The target was an aldehyde dehydrogenase from Alcaligenaceae, or possibly one domain of it: MAIFKVSARDGSVSLVIRARCISCARQIAVQRSPSTEVRLWRDPARSAVTLIENPEQYGYLREGRQGFIERIQHG

The starting design was a minibinder of 82 residues: QSERERDAEAVIAEFRIFRSALIARAARRIPKLVPKLLGEFDAFELDARLQSSAATARRLMRAHIEHFREVVERAERESRNQ

Computed backbone of the complex, before any changes:
Amino acid sequence: MAIFKVSARDGSVSLVIRARCISCARQIAVQRSPSTEVRLWRDPARSAVTLIENPEQYGYLREGRQGFIERIQHG
Amino acid sequence: QSERERDAEAVIAEFRIFRSALIARAARRIPKLVPKLLGEFDAFELDARLQSSAATARRLMRAHIEHFREVVERAERESRNQ
């Protein structure tokens, strides 16, 4: 498993997700977010997925089931 | 010319060889899956360019390939069992 940051490109919100791959992270983002955000999380022009290289530094554990960890609202 | 940009382009080029083969396989056996696969692969190419290094992008490419090979193989088995 890996830890991904799934971020809205406008900087408004980010999600932290444990998943097998980038596509799995986007799927979890859609499944665990309000239905009004489906197009946001599916669309690579509106959101981006990046690997968190050292997730333990932020207290995130790589080991575990795929799943949603955290929603970070930016201002 | 950035070495990082050349390395990222090499990862994407390798991925495109895989995607062409898997799309051709799906088009022959389970053509209704093709639009979903194309969308997933296009999204991956954009996200792979955002990774901190080409090594990370290549690691994520291999995980993506393994996942979608399994998705296609599962769909082929389900089609055969009808």

At the site, a target helix began with I22, S23 and C24 and continued through R26, preceded by the loop residues R20 and C21. Nearby lay the target's F4, P44 and a strand running from S47 to L51, with E53 just beyond. The binder faced this surface with its second and third helices and the loop between them.

All structures and effects on binding described here were computed, and none was measured in a laboratory. Each trial was compared with the template, meaning the best design up to that point.

Trial 1 made the replacement A43L in the binder's second helix, where alanine rested against the target's P44. It was predicted to weaken binding greatly. Leucine still touched P44, but the binder's D47 lost its hydrogen bond to the backbone of target V49, suggesting that the extra bulk disturbed the fit one helical turn away.

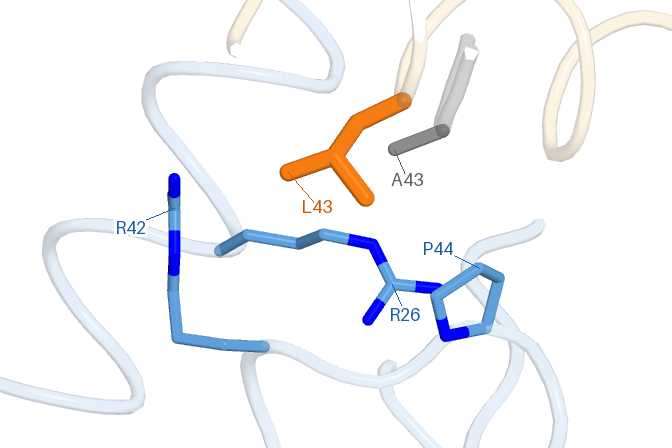
A43L is shown with the old side chain in gray, the new one in orange and target residues R26, R42 and P44 in blue. The close-ups each come from a single predicted structure, whose polar contacts are dashed; the discussion ignores those that don't recur across predictions.

Trial 2 combined S52R, A63L and H67V. The binder's S52 had hydrogen-bonded to target E53, A63 had grazed target R20 and C21, and H67 had lain against target C21 and C24. The set was computed to be highly unfavorable. The variant could not be placed reliably on the target, so no contacts were available to explain why.

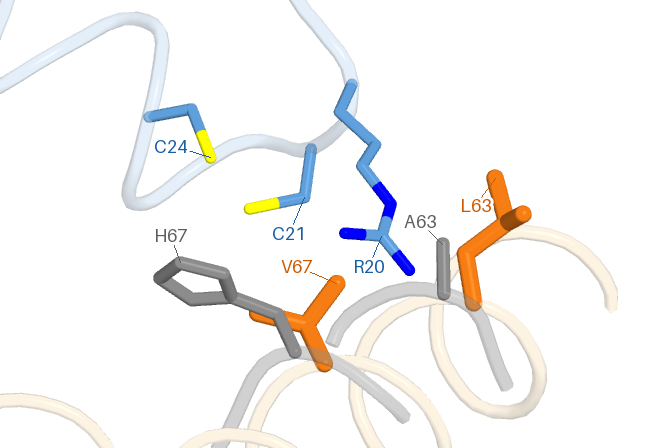
H67V and A63L are shown with target residues R20, C21 and C24.

Trial 3 brought together D47A, Q51H and A63G. The binder's D47 had touched target I22 and V49, formed a salt bridge with R26 and hydrogen-bonded to the V49 backbone. Its Q51 had bonded to the backbone of target V49 and L51, while A63 made only glancing contact. Binding was predicted to weaken sharply, and no dependable pose emerged. Losing polar links to the strand was a plausible cause, though the replacements could not be judged separately.

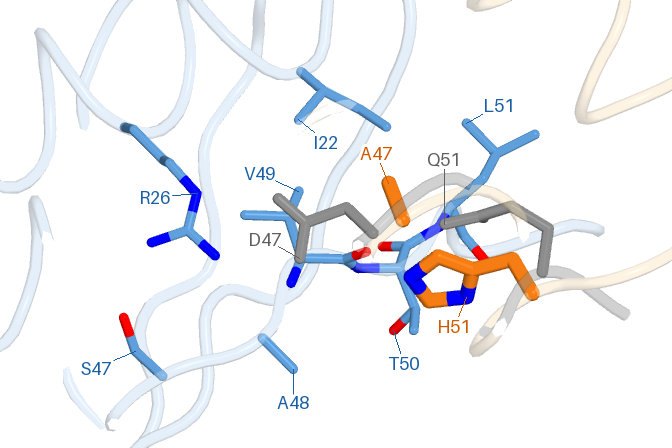
D47A and Q51H are laid onto the earlier design's pose beside target I22, R26, S47, A48, V49, T50 and L51.

Trial 4 tested L60V in the third helix, where leucine sat against the target's F4, I22 and L51. Predicted binding was essentially unchanged, and the starting design remained the template. Valine kept I22 and L51 but no longer reached F4, so this hydrophobic patch seemed to tolerate a shorter side chain.

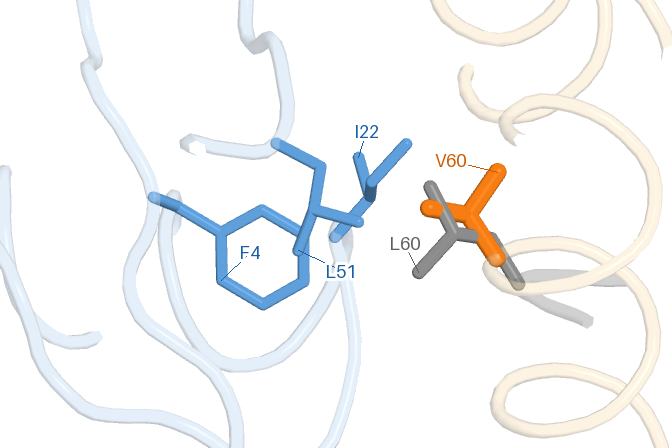
L60V is shown among target residues F4, I22 and L51.

Trial 5 paired A55E with A75V, at third-helix positions that had no consistent contact with the target. The pair was computed to be favorable, and both replacements entered the template. Neither new residue made a lasting contact either, so the interface did not explain the gain.

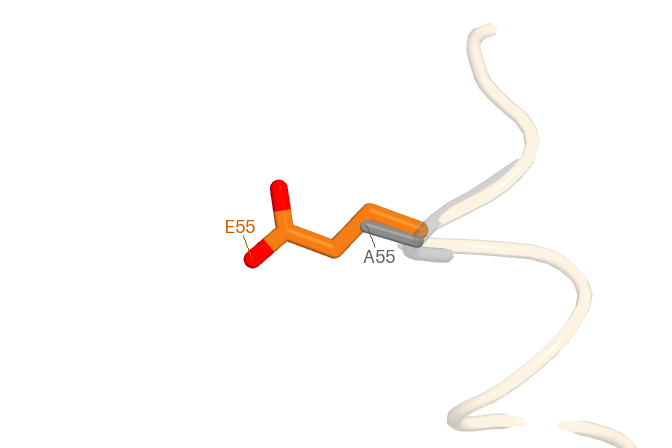
A55E is shown with no target residue near enough to be drawn.

Trial 6 introduced F44L in the second helix, where phenylalanine leaned on the target's I22. This was predicted to weaken binding severely, and the variant had no reliable pose. Since leucine is also hydrophobic, the size or flat shape of the aromatic ring probably mattered.

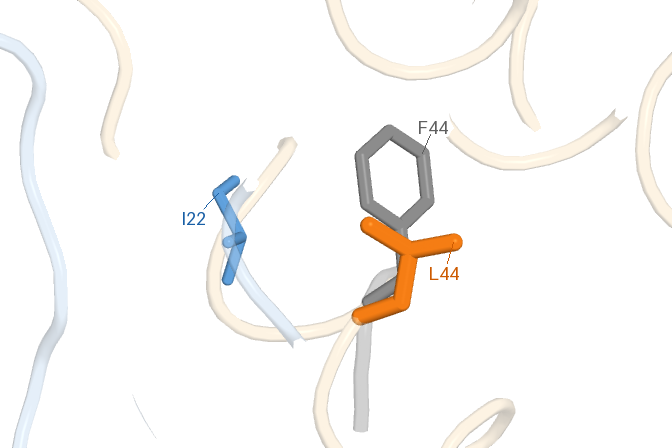
F44L is shown next to target I22.

Trial 7 made the replacement D47W, exchanging the aspartate that linked the target's R26 and V49 for a large, neutral ring system. The change was computed to be strongly unfavorable. No trustworthy pose resulted, but the loss of the negative charge facing R26 was a likely contributor.

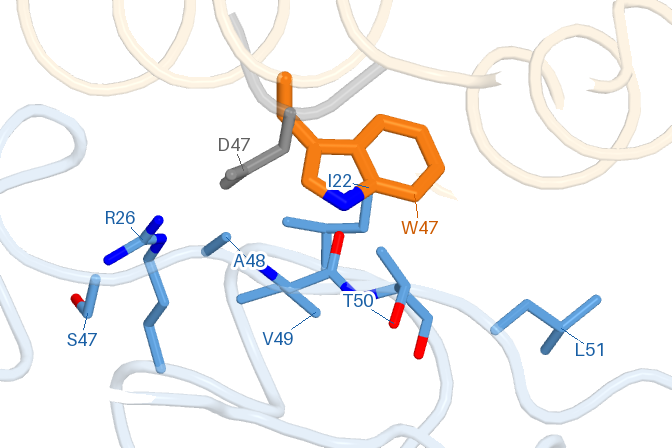
D47W is laid onto the earlier design's pose beside target I22, R26, S47, A48, V49, T50 and L51.

Trial 8 took H67V alone, at the third-helix position covering the target's C21 and C24. It was computed to be about neutral and was not carried forward. Valine touched both cysteines as well as target R20, which also gained a salt bridge from the binder's E66. Histidine therefore appeared dispensable, and H67V alone was unlikely to account for trial 2.

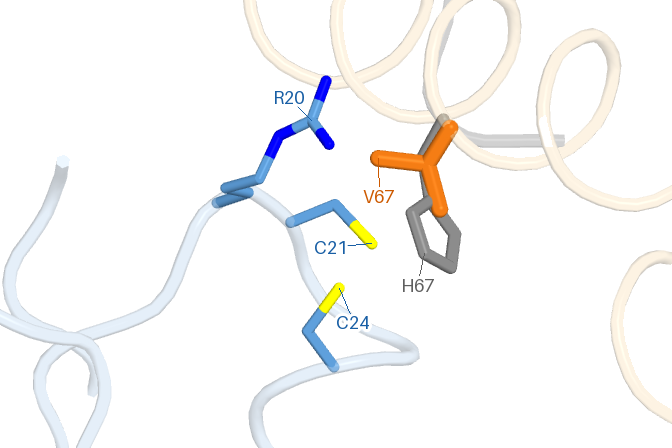
H67V is shown with target residues R20, C21 and C24.

Trial 9 tested H64E in the third helix, where histidine had hydrogen-bonded to the target's S23. It was predicted to strengthen binding greatly and joined the template. Glutamate lay against target C21 and S23, with hydrogen bonds to the S23 side chain and the backbone of I22 and S23, while the binder's E40 and F68 gave up contacts with S23. The first turn of a helix exposes backbone NH groups and carries a partial positive charge, so the carboxylate probably served as a cap for the target's helix.

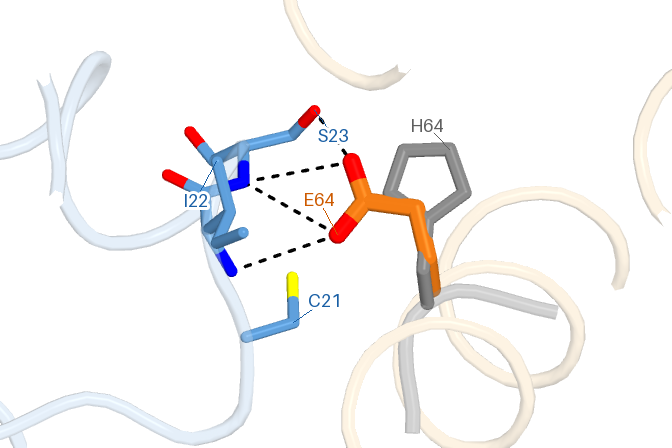
H64E is shown beside target C21, I22 and S23.

Trial 10 combined D47N, at the salt bridge to target R26, with L50S, where leucine had rested on target A48. Together they were computed to be very unfavorable. Asparagine preserved the contacts with target I22 and V49, including the backbone hydrogen bond, but lacked the salt bridge, and serine made no stable contact. Matching the shape of aspartate may not have been enough without its charge, although the missing leucine could also have contributed.

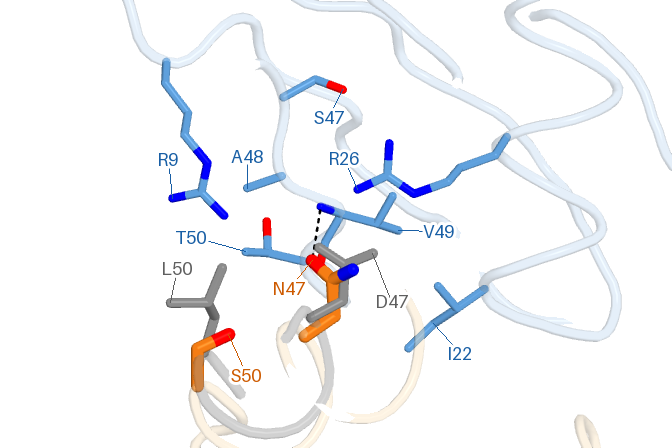
D47N and L50S are shown with target R9, I22, R26, S47, A48, V49 and T50.

Trial 11 changed the second helix through L46F, D47A and L50M. On the target, the old residues had met P44, the I22, R26 and V49 cluster, and A48, respectively. Binding was predicted to weaken substantially. Phenylalanine still met P44, but alanine retained only I22 and methionine found no regular partner. As in trial 10, the likely cost lay in losing the salt bridge, the A48 contact or both.

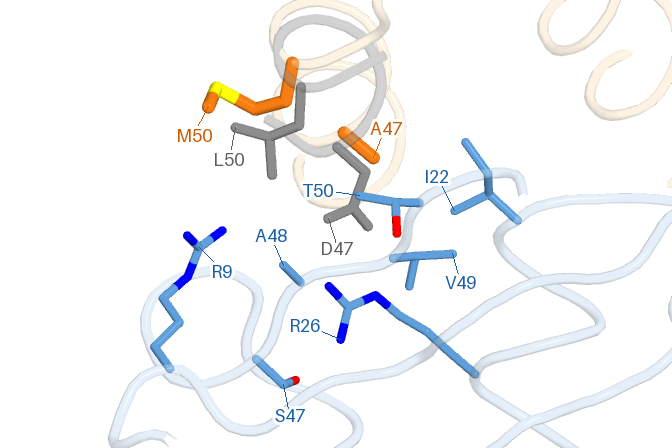
D47A and L50M are shown with target R9, I22, R26, S47, A48, V49 and T50.

Trial 12 applied E64G and E70D to the glutamates that engaged the start of the target's helix and its R20, respectively. The result was computed to be highly unfavorable. Aspartate maintained the salt bridge to R20, whereas glycine only brushed target C21. The binder's F68 returned to target S23, and its R59 came near the similarly charged target R62. Removal of the helix cap seemed the main cause, perhaps compounded by glycine's tendency to loosen helices.

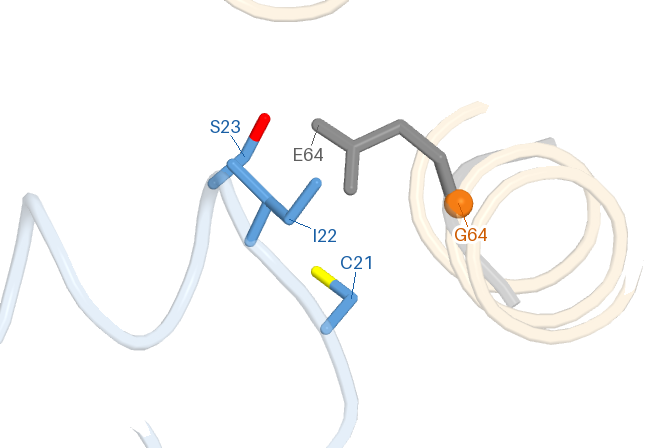
E64G is shown beside target C21, I22 and S23.

Trial 13 grouped L50F, S52E and A63L. The old leucine had contacted target A48, the loop serine had bonded to target E53, and the alanine had skimmed target R20 and C21. This variant was predicted to weaken binding. Phenylalanine left A48 and only grazed target R9 and T50, glutamate put a negative charge beside E53, and the new leucine added no firm contact. Charge repulsion and poorer packing were both reasonable explanations.

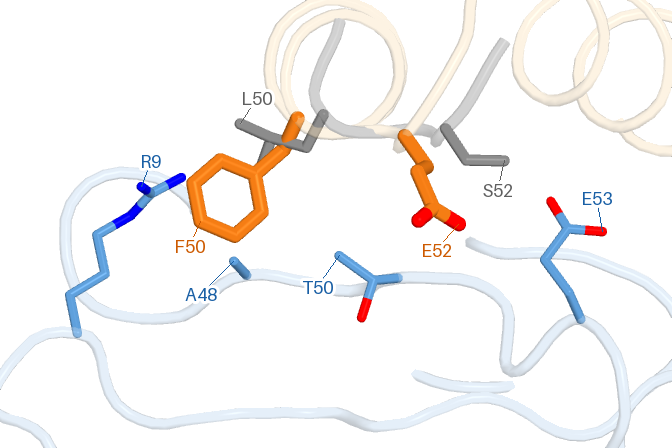
L50F and S52E are shown with target R9, A48, T50 and E53.

Trial 14 joined D47W to E70Q, replacing the acidic partners of the target's R26 and R20. The pair was computed to be strongly unfavorable. Tryptophan kept the contacts with target I22 and V49, but both salt bridges vanished. The binder also lost the packing of F44 and L50 and the bond from Q51 to target V49, suggesting that the large ring pushed its neighbors out of place.

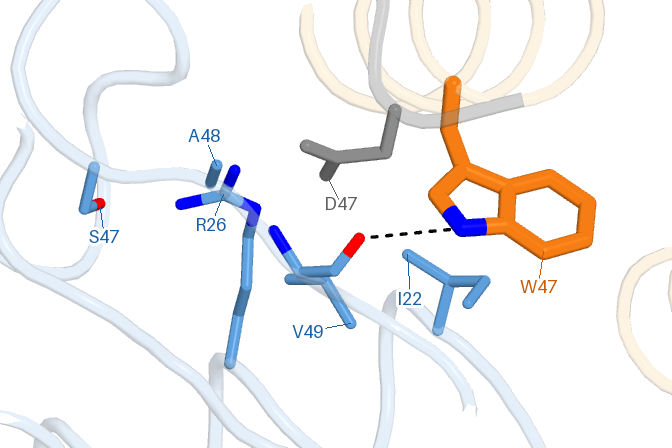
D47W is shown with target I22, R26, S47, A48 and V49.

Trial 15 made the adjacent replacements A63S and E64M, where alanine had lightly touched target R20 and C21 and glutamate had bonded to target I22 and S23. They were predicted to weaken binding greatly. Serine gained a hydrogen bond to the R20 backbone, and the binder's E40 and F68 regained S23. Methionine lay against C21 and S23 without any of glutamate's hydrogen bonds, which implied that filling the space could not substitute for capping the helix.

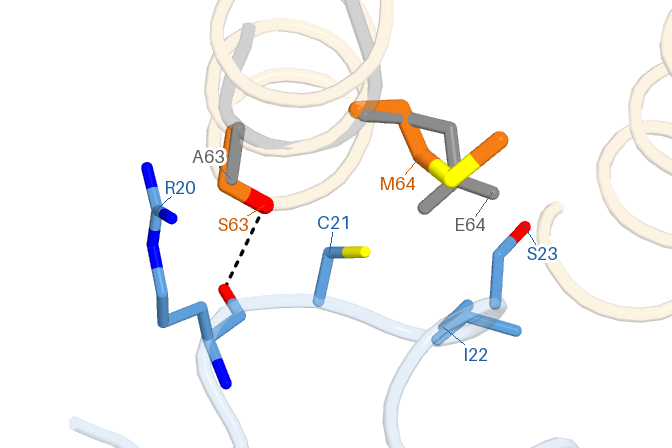
E64M and A63S are shown with target R20, C21, I22 and S23.

Trial 16 placed one replacement in each helix: A8I, L46S and F68H. The alanine had no regular target contact, the leucine had rested on target P44, and the phenylalanine had just reached target S23. The combination was predicted to strengthen binding, and all three passed into the template. Isoleucine stayed out of the interface, serine still touched P44, and histidine hydrogen-bonded to S23. The binder's A43 settled against target R26, and its A63 took up contact with target C21 as E64 released it. The new hydrogen bond may have helped, but no variant isolated it.

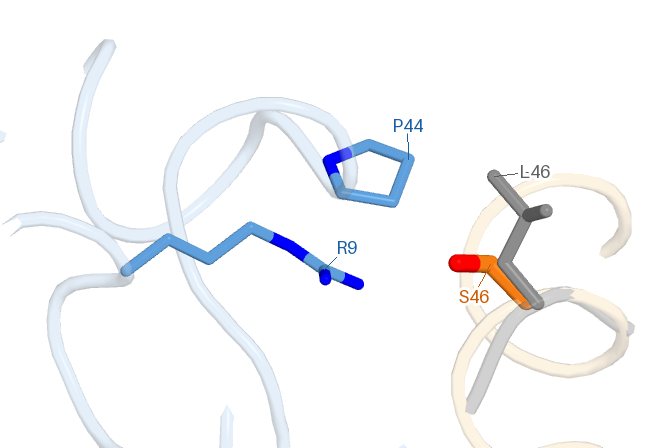
L46S is shown near target R9 and P44.

Trial 17 coupled A43G with D47L. The alanine had touched target R26 and P44, and the aspartate had engaged target I22, R26 and V49. These were computed to be very unfavorable. The binder shifted, leaving glycine hardly in contact and leucine against target I22 and T50. Its S46 left target P44, and Q51 lost its bonds to the strand, consistent with aspartate helping to hold the whole segment in position.

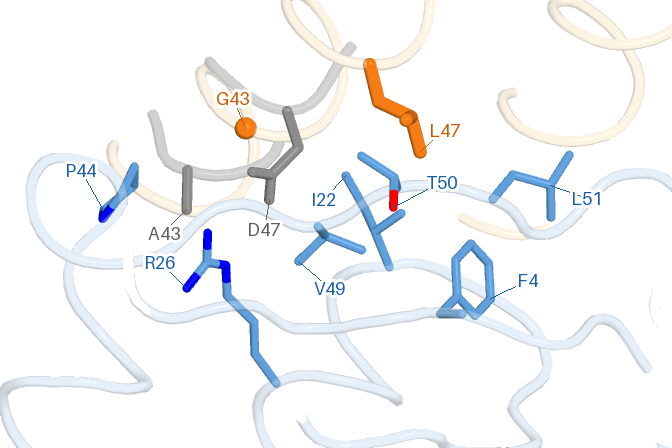
D47L and A43G are shown with target F4, I22, R26, P44, V49, T50 and L51.

Trial 18 altered the third helix with A63E, E64V and E70Y, whose old residues had engaged the target's C21, S23 and R20, respectively. Binding was predicted to weaken. The new glutamate and valine both touched C21, but tyrosine had no lasting partner, and neither position 64 nor the binder's H68 still bonded to S23. The lost polar contacts probably outweighed any added packing.

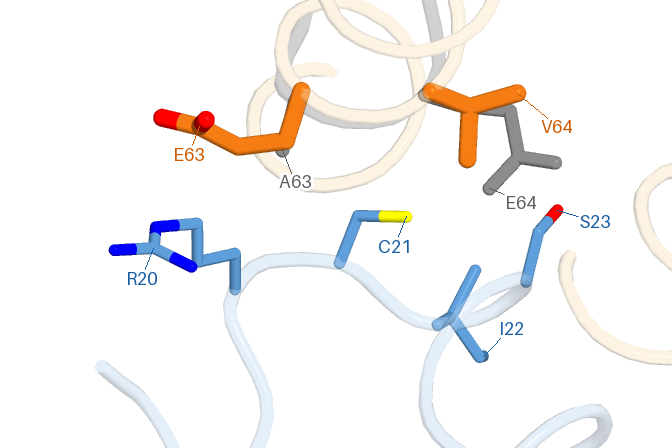
E64V and A63E are shown with target R20, C21, I22 and S23.

The best design overall came from trial 16 and carried A8I, L46S, A55E, H64E, F68H and A75V. It had a confidently modelled interface and was predicted to bind far more strongly than the start.

Its sequence was: QSERERDIEAVIAEFRIFRSALIARAARRIPKLVPKLLGEFDAFESDARLQSSAETARRLMRAEIEHHREVVERVERESRNQ

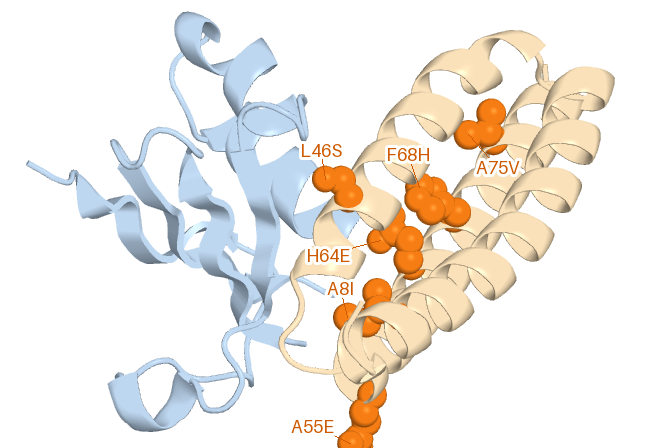
The whole final complex is shown with the target in pale blue, the binder in pale orange and the side chains that differ from the start as orange spheres.

Against this target, the predictions favored a binder with two well-placed acidic side chains: glutamate at position 64 to meet the start of the target's helix, and aspartate at 47 to join target R26 and the V49 backbone. Around them they favored a small alanine at 43 and an aromatic phenylalanine at 44. The preferred design also had L50 on target A48, Q51 on the strand backbone, S52 on E53, H68 on S23 and E70 on R20, although these binder positions were varied only in combinations. Valine was tolerated at 60 and 67, and position 46 did not need a large hydrophobic residue.

The predictions argued against leucine at 43 or 44 and against every variant that removed the carboxylate at 47 or 64, even when the new side chain still touched the target. More tentatively, they discouraged placing a negative charge beside the target's E53 or giving up the binder's contacts with target A48 and R20.